# Shaping a minibinder against a streptococcal DUF5085 protein

The binder covered an exposed β-strand, a neighboring helix and the surrounding loops of a DUF5085 family protein from Streptococcus. This surface mixed aromatic and aliphatic side chains with many acidic ones. Every effect on binding described here, like every structure, was predicted by computation rather than measured.

Target sequence: MDIKSKKLSLVQIVGFEASLPEEFILEELCAEAYTSCQEFIGDMLDVIYSDGPVYFKFYPLSSSKSDIEIFTTFGNAINPTDKEPQLLFKESLLIDSEDFAQISSEELADYYTYLASKYSEDEHERLAVYHVLSLSSDDELMIDVYSDLEVD

Starting binder, 65 residues: MRKEFEDGVIAEYVDGKIRVTKGKYVVIMFGLYKEEQISDEIFREFRRFFLKFVENYTLRYERRR

Predicted complex (target, then binder):
Amino acid sequence: MDIKSKKLSLVQIVGFEASLPEEFILEELCAEAYTSCQEFIGDMLDVIYSDGPVYFKFYPLSSSKSDIEIFTTFGNAINPTDKEPQLLFKESLLIDSEDFAQISSEELADYYTYLASKYSEDEHERLAVYHVLSLSSDDELMIDVYSDLEVD
Amino acid sequence: MRKEFEDGVIAEYVDGKIRVTKGKYVVIMFGLYKEEQISDEIFREFRRFFLKFVENYTLRYERRR
């Protein structure tokens, strides 16, 4: 697992966040996030296409935060008309991560263990991880991970 | 703008986002519509997604037990 610094910079993001009462499911989490985003696009956004991967953010080392965010990027509307809803194109993301890696699903636990060692317990509660999800030509889930230590 | 459905789901447009709640479950959707584009039909679509998402979450949780 090759860890390095890398910037993640996105514009025109669309998606959803959820606050769920129980801990979110761990081992299939990225595959479920990918599927949930595809369902969101298909159900909600029938006039645009996604031009990027699926992004999945949560706090893997937090004992108190169960919030998840699932989103994608999109291009301009394929067939803009007066009848179609216009999207709010104000959502963007910029982070500078010190802990970028390209990993498989089997390596996620190792990545989180690395972060747990690197960051103090106080920092674990505000350490977000962005998972950039795509499918290979063999339909294998490919994962880029970015850490983001949020300010208080 | 706000709509309360008969099944207790509440959909509302707040600060450029659509918040859908039922009991302790909350889903907030962003990057979607301007306020002037919100309608009962759109709220029904968001409710449908919300219920589907929450149902899938609870079924997966129960299967792991």
């Amino acid at each position: 697992m090759d860890i390095k610094s890398k910037k993640l910079s996105l514009v025109q993001i669309v998606g959803f966040e959820a606050s769920l009462p129980e801990e979110f499911i761990l081992e299939e989490l990225c595959a479920e996030a990918y599927t949930s985003c595809q369902e969101f696009i298909g159900d909600m956004l029938d006039v645009i296409y996604s031009d990027g991967p699926v992004y999945f953010k949560f706090y893997p080392l937090s004992s108190s935060k169960s919030d998840i965010e699932i989103f994608t990027t999109f291009g301009n509307a394929i067939n803009p008309t007066d009848k179609e809803p216009q999207l709010l194109f104000k959502e963007s993301l910029l982070i500078d991560s010190e802990d970028f890696a390209q990993i498989s699903s089997e390596e996620l636990a190792d990545y989180y263990t690395y972060l747990a060692s690197k960051y103090s317990e106080d920092e674990h509660e505000r350490l977000a991880v962005y998972h950039v999800l795509s499918l290979s030509s063999d339909d294998e889930l490919m994962i880029d991970v970015y850490s983001d230590l949020e300010v208080d | 703008m706000r709509k309360e459905f008969e099944d207790g789901v509440i959909a509302e447009y707040v600060d450029g986002k659509i918040r859908v709640t039922k009991g302790k479950y909350v889903v907030i959707m962003f990057g979607l519509y301007k306020e002037e584009q919100i309608s009962d039909e759109i709220f029904r679509e968001f409710r449908r997604f919300f219920l589907k998402f929450v149902e899938n979450y609870t079924l997966r949780y129960e299967r792991r037990r």

The binder's fourth strand paired with the target strand at Gly15, Glu17 and Ser19, while its helix lay across target Phe16, Phe40 and Met44. Each candidate was made from, and compared with, the best design so far, called the template.

## 1. Lys24Trp + Met29Asn + Tyr57Asp

In the starting binder, loop residue Lys24 rested on target Pro21, strand residue Met29 on Phe16 and Phe40, and helix residue Tyr57 on Leu20 and Phe24. The modelled interface deteriorated sharply, and the binder could not be placed reliably. Putting polar groups against hydrophobic surface may have contributed, but no single mutation could be blamed.

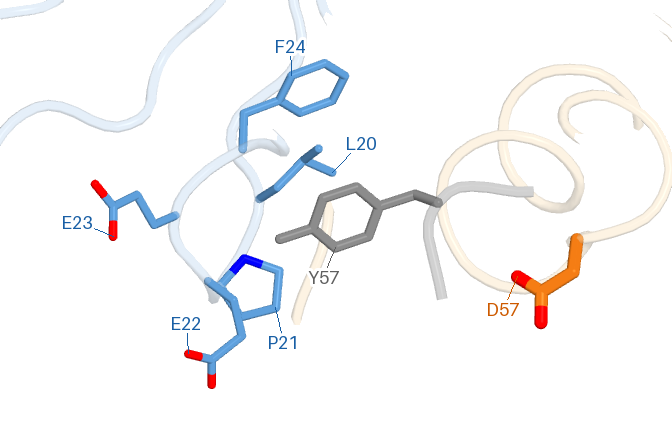
Tyr57Asp overlaid on the template's pose, with the old side chain gray, the new one orange and target residues Leu20 to Phe24 blue. The close-ups each come from a single predicted structure, whose polar contacts are dashed; some don't hold up in repeat predictions, and the text doesn't count them.

## 2. Arg60Lys + Tyr61Leu + Arg64Lys

Near the end of the binder helix, Arg60 lay against target Glu32 and Tyr61 against Glu22, while Arg64 grazed Leu26 and Glu28. This candidate was predicted to bind far more weakly. No dependable binding mode emerged. Since charge was conserved, side-chain shape or hydrogen bonding presumably mattered somewhere among the three.

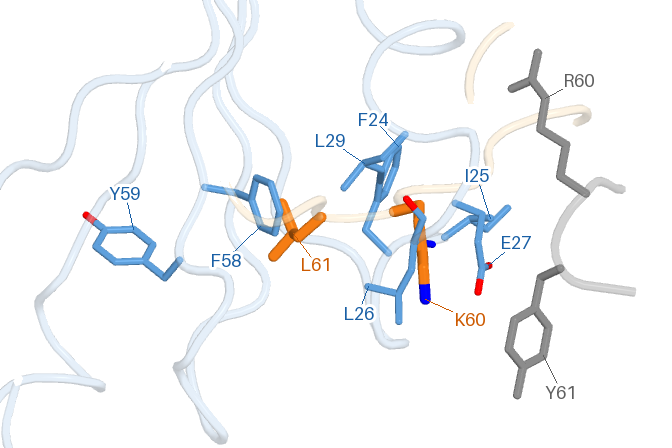
Tyr61Leu and Arg60Lys overlaid on the template's pose, near target Phe24, Ile25, Leu26 and Leu29.

## 3. Lys24Thr

Threonine replaced the binder loop lysine that leaned on target Pro21. The mutation was computed to be strongly unfavorable, leaving the binder's position uncertain. A short, β-branched residue might have suited this loop poorly, though there were no trustworthy contacts to inspect.

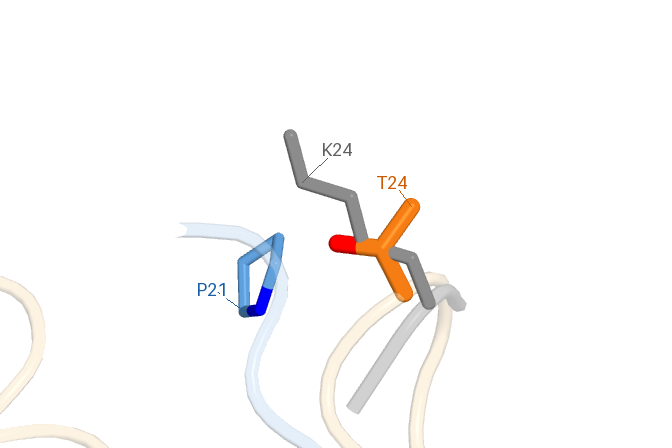
Lys24Thr overlaid on the template's pose beside target Pro21.

## 4. Lys24Leu

The same lysine, next to target Pro21, became leucine. Predicted binding was much weaker, again without a convincing placement. Leucine is not β-branched, so branching could not be the whole story. Every replacement tried here removed a positive charge, which may have mattered against an acidic target; the proline contact alone did not explain the losses.

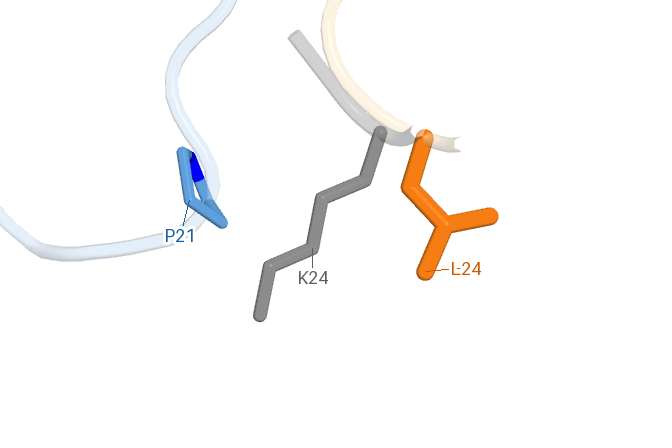
Lys24Leu superimposed on the template's pose, with target Pro21.

## 5. Glu45Arg

Glu45, on the binder helix, only brushed target Asp43 and Met44. With arginine there, the modelled interface improved, and this candidate became the template. Arg45 lay against Met44 and formed a salt bridge with target Asp46, so the charge reversal probably turned repulsion into attraction.

Elsewhere, binder Arg48 gained a hydrogen bond to the backbone of target Asp43. Binder Lys24 and Tyr25 left Pro21, and Val26 lost its backbone bond to Ser19, suggesting that those contacts were dispensable in this arrangement.

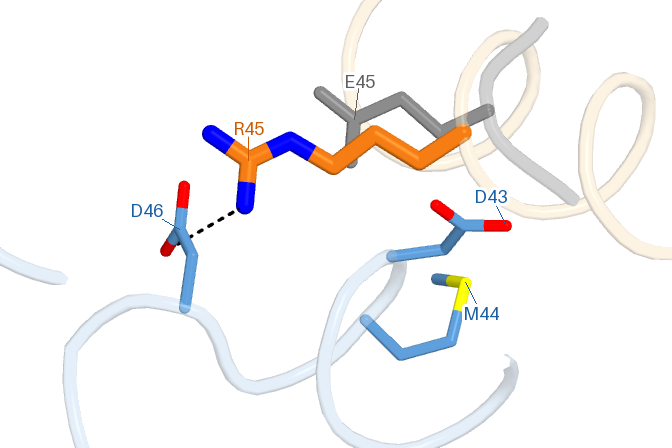
Glu45Arg with target Asp43, Met44 and Asp46.

## 6. Tyr57Phe

In the new template, Tyr57 of the binder helix touched target Pro21. Removing its hydroxyl was computed to be favorable, and the mutation was carried forward alongside Glu45Arg. Phe57 kept Pro21 and also reached target Leu29, Glu32, Ala33 and Ile68. Without a hydroxyl needing water or a hydrogen-bond partner, the ring could probably settle into this largely nonpolar pocket.

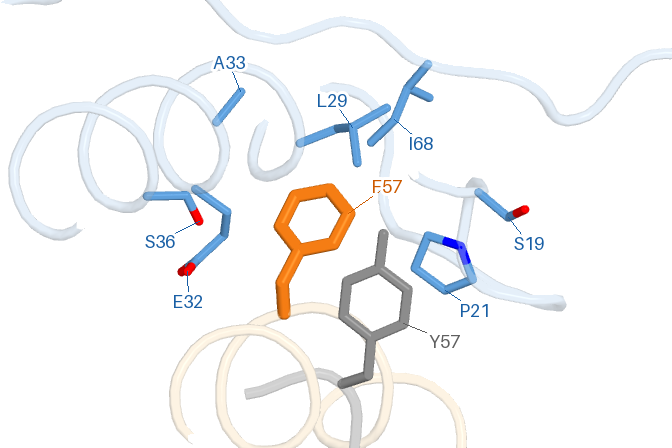
Tyr57Phe, with the old binder laid onto the new pose, among target Pro21, Leu29, Glu32, Ala33 and Ile68.

## 7. Phe49Val + Arg60Thr + Arg64Tyr

Along the binder helix, Phe49 sat among target Phe16, Glu39, Phe40 and Met44, Arg60 formed a salt bridge with Glu32, and Arg64 touched Ile25. Together the mutations made the modelled interface deteriorate severely. Val49 contacted only Phe40 and Asp43, Thr60 hydrogen-bonded to Glu32, and Tyr64 stayed on Ile25. Losing the aromatic ring, the salt bridge or both was the likely cost.

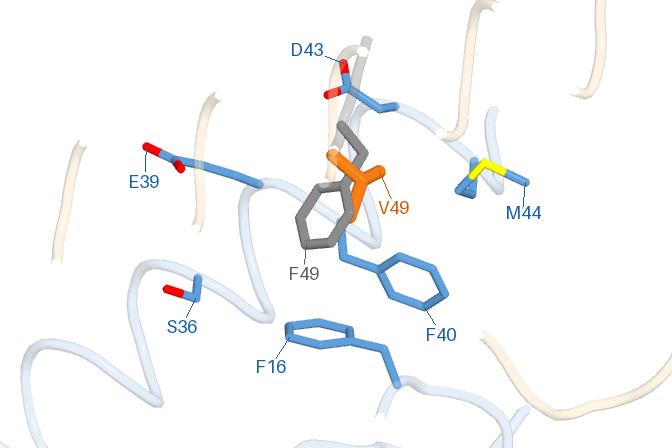
Phe49Val with target Phe16, Glu39, Phe40, Asp43 and Met44.

## 8. Phe57His

Binder Phe57 occupied the pocket lined by target Pro21, Leu29, Ala33 and Ile68. The histidine variant was predicted to bind much more weakly. His57 lay outside the pocket, touching target Ser36 and hydrogen-bonding to Glu39. As the comparison with tyrosine had suggested, the pocket seemed to prefer a ring without polar groups.

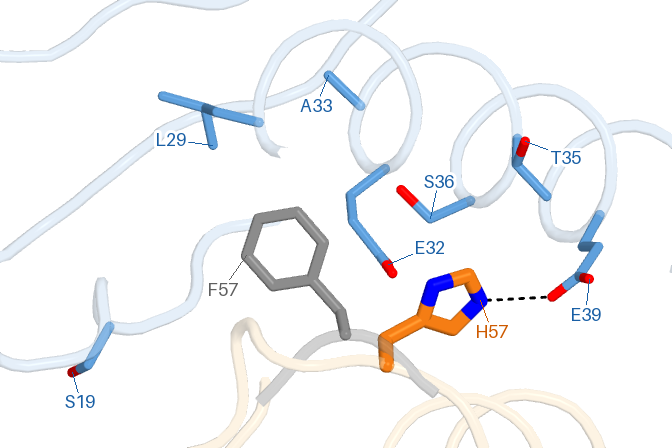
Phe57His with target Leu29, Ala33, Ser36 and Glu39.

## 9. Phe49Asp

Aspartate replaced the binder helix ring that lay against target Phe16, Glu39, Phe40 and Met44. This was computed to be highly unfavorable, and the complex had no reliable geometry. The mutation probably both emptied a hydrophobic site and brought negative charge near target Glu39 and Asp43.

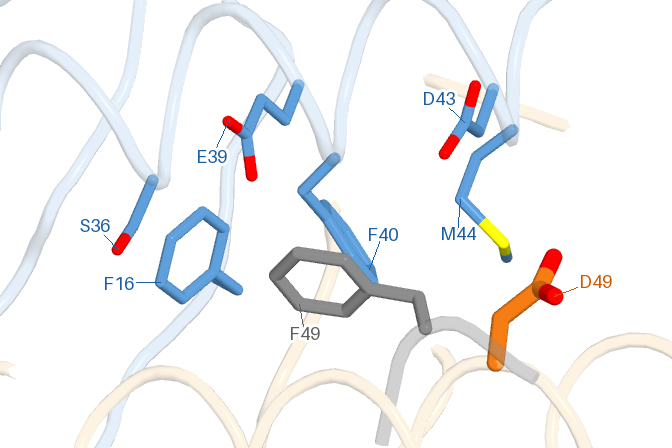
Phe49Asp with target Phe16, Glu39, Phe40 and Asp43.

## 10. Phe53Leu

One helical turn further on, binder Phe53 contacted target Phe16, Ala18 and Ser36. The modelled interface deteriorated greatly with leucine. Leu53 retained only Phe16, and nearby binder Phe57 lost touch with target Pro21. Hydrophobicity alone was apparently insufficient without the reach and flat face of the ring.

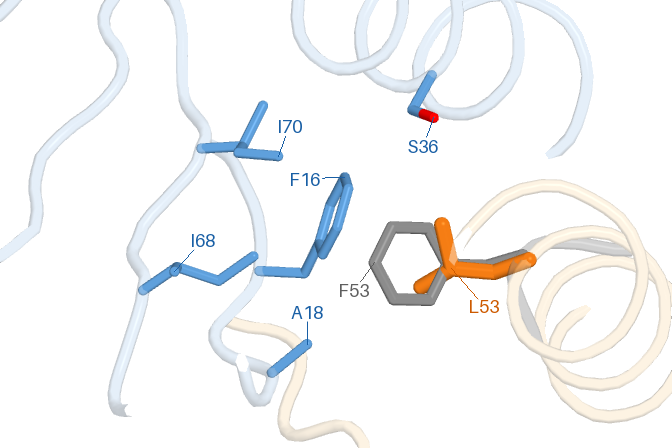
Phe53Leu with target Phe16, Ala18 and Ser36.

## 11. Lys34Ala

Lys34, in the loop after the binder's fourth strand, rested on target Leu88. Predicted binding was essentially unchanged with alanine, and the template was retained. Ala34 still touched Leu88, suggesting that the lysine's length and charge added little.

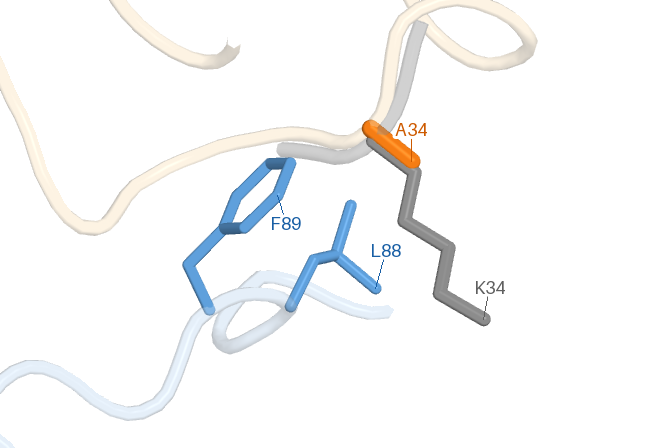
Lys34Ala beside target Leu88 and Phe89.

## 12. Ile28Met + Phe30Val + Tyr61Lys

On the binder strand, Ile28 paired with target Glu17, while Phe30 bonded to the Gly15 backbone and covered Ile13 through Glu17 and Phe71. On the helix, Tyr61 touched target Pro21, Glu23 and Phe24. The combination was computed to be very unfavorable.

The binder shifted: Met28 kept the Glu17 contacts, but Val30 touched only target Phe89, and Lys61 had no consistent partner. Loss of the broad Phe30 footprint was a plausible cause, although that mutation was not tested alone.

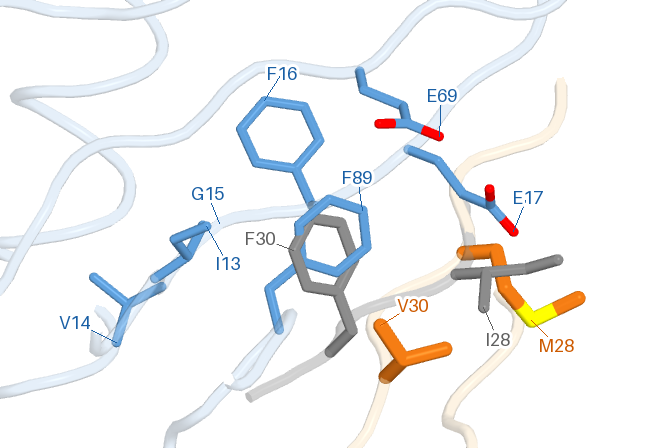
Phe30Val and Ile28Met with target Ile13 through Glu17, Glu69 and Phe89.

## 13. Tyr61Arg

Arginine replaced the binder helix tyrosine lying on target Pro21, Glu23 and Phe24. The modelled interface held about level, so the template kept tyrosine. Arg61 lay along target Pro21, Leu29 and Glu32, forming a salt bridge with the last, while binder Arg65 lost its bridge to Glu23. The gains and losses may have cancelled.

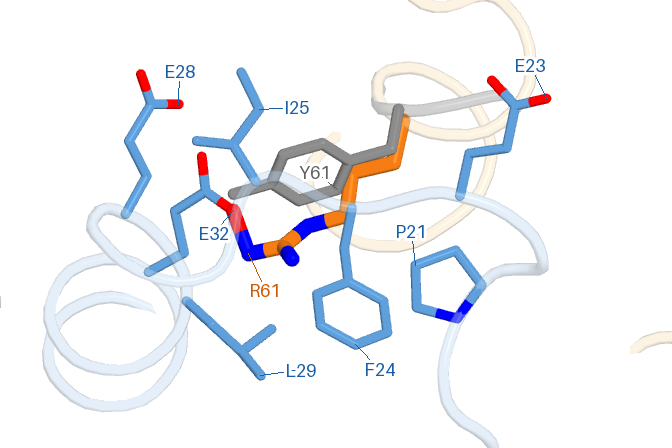
Tyr61Arg with target Pro21, Glu23, Phe24, Leu29 and Glu32.

## 14. Gly31Val

Gly31, just past the binder's pairing strand, made glancing contact with target Ile13, Val14, Phe74, Leu87, Phe89 and Glu91. The valine candidate was predicted to bind more weakly. Val31 merely skimmed target Leu88, and adjacent Phe30 lost Ile13 and Val14. Glycine's small size or backbone freedom probably let this segment sit close to the target.

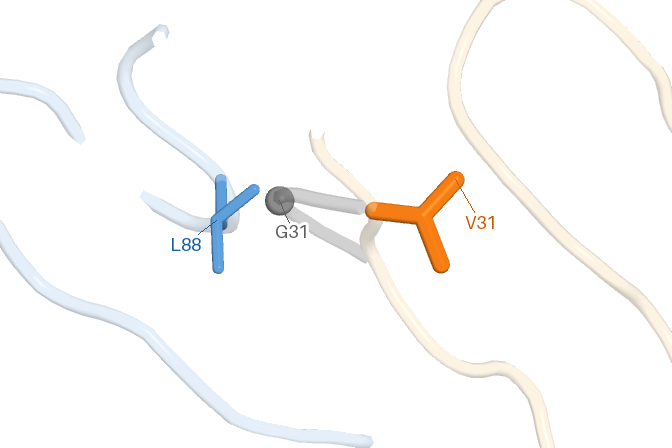
Gly31Val, with the old binder laid onto the new pose, near target Leu88.

## 15. Ile28Thr + Gln37Glu + Phe46Ala

Binder strand residue Ile28 both paired with and leaned on target Glu17, loop residue Gln37 grazed Gln86 and Leu88, and helix residue Phe46 touched Met44. The modelled interface improved, and all three mutations entered the template.

Thr28 kept the backbone bond to Glu17 without the packing, Glu37 rested on Gln86 and hydrogen-bonded to its backbone, and Ala46 still reached Met44. Threonine's preference for strands and the closer loop contact may have helped, but the contributions could not be separated.

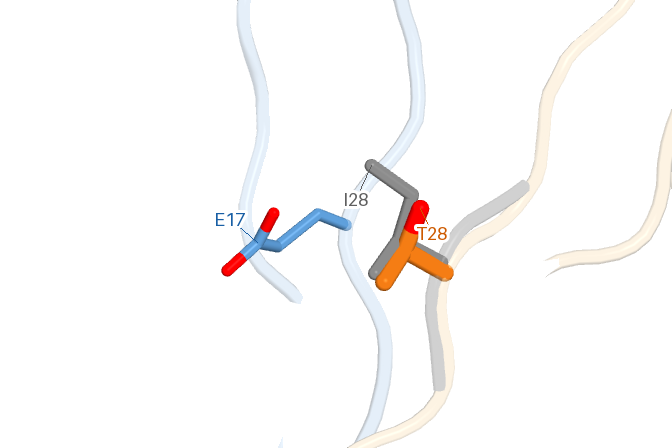
Ile28Thr beside target Glu17.

## 16. Ile42Met

Ile42 of the binder helix had only marginal contact with target Met44. Methionine was computed to be about neutral and was not carried forward. Met42 made fuller contact with Met44, while binder Tyr61 lost target Pro21. Extra packing at this spot apparently offered little net benefit.

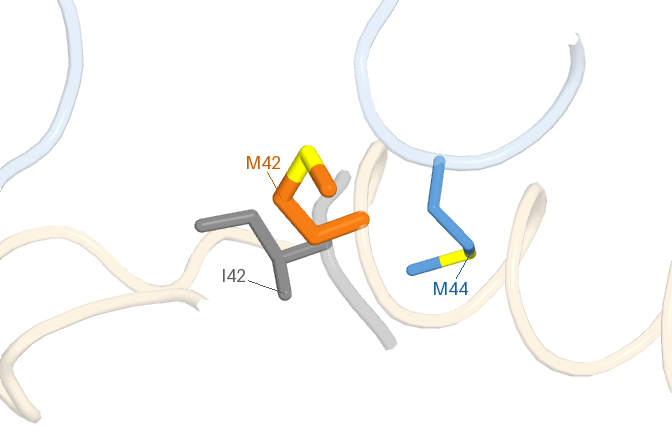
Ile42Met beside target Met44.

## The best design and what the target wants

Candidate 15 was the best overall: MRKEFEDGVIAEYVDGKIRVTKGKYVVTMFGLYKEEEISDEIFRRARRFFLKFVENFTLRYERRR

It carried Ile28Thr + Gln37Glu + Glu45Arg + Phe46Ala + Tyr57Phe and was predicted to bind far more tightly than the starting design, with a confidently modelled interface.

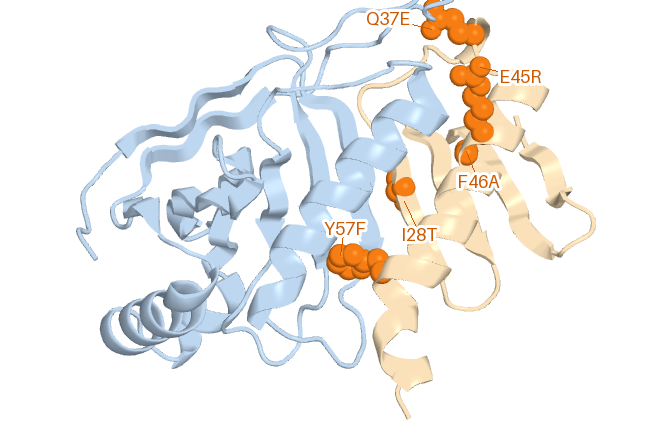
The final complex, with the target pale blue, the binder pale orange and the side chains that differ from the start as orange spheres.

The predictions favored a row of phenylalanines on the binder helix: Phe49 against target Phe16 and Phe40, Phe53 against Phe16 and Ala18, and Phe57 in the pocket around Leu29, Ala33 and Ile68. Beside them, the best models paired the binder strand with target Gly15 and Glu17, spread Phe30 over that strand, kept glycine at 31, and placed Met29 and Leu32 on target Phe40 and Met44.

Around this core, the predictions favored positive side chains facing the acidic rim. The clearest case was binder Arg45 near target Asp46; in the final model, Arg48 and Lys52 also paired with target Asp43, and Arg60 with Glu28 and Glu32. The binder tolerated alanine at 34, methionine at 42 and arginine at 61, and accepted Thr28, Glu37 and Ala46 as a set.

The changes to avoid, by these predictions, were smaller or more polar residues at binder positions 49, 53 and 57, and probably 30, along with bulk at 31 and negative charge at 45. Replacing Lys24 was also unfavorable, at least in the starting design.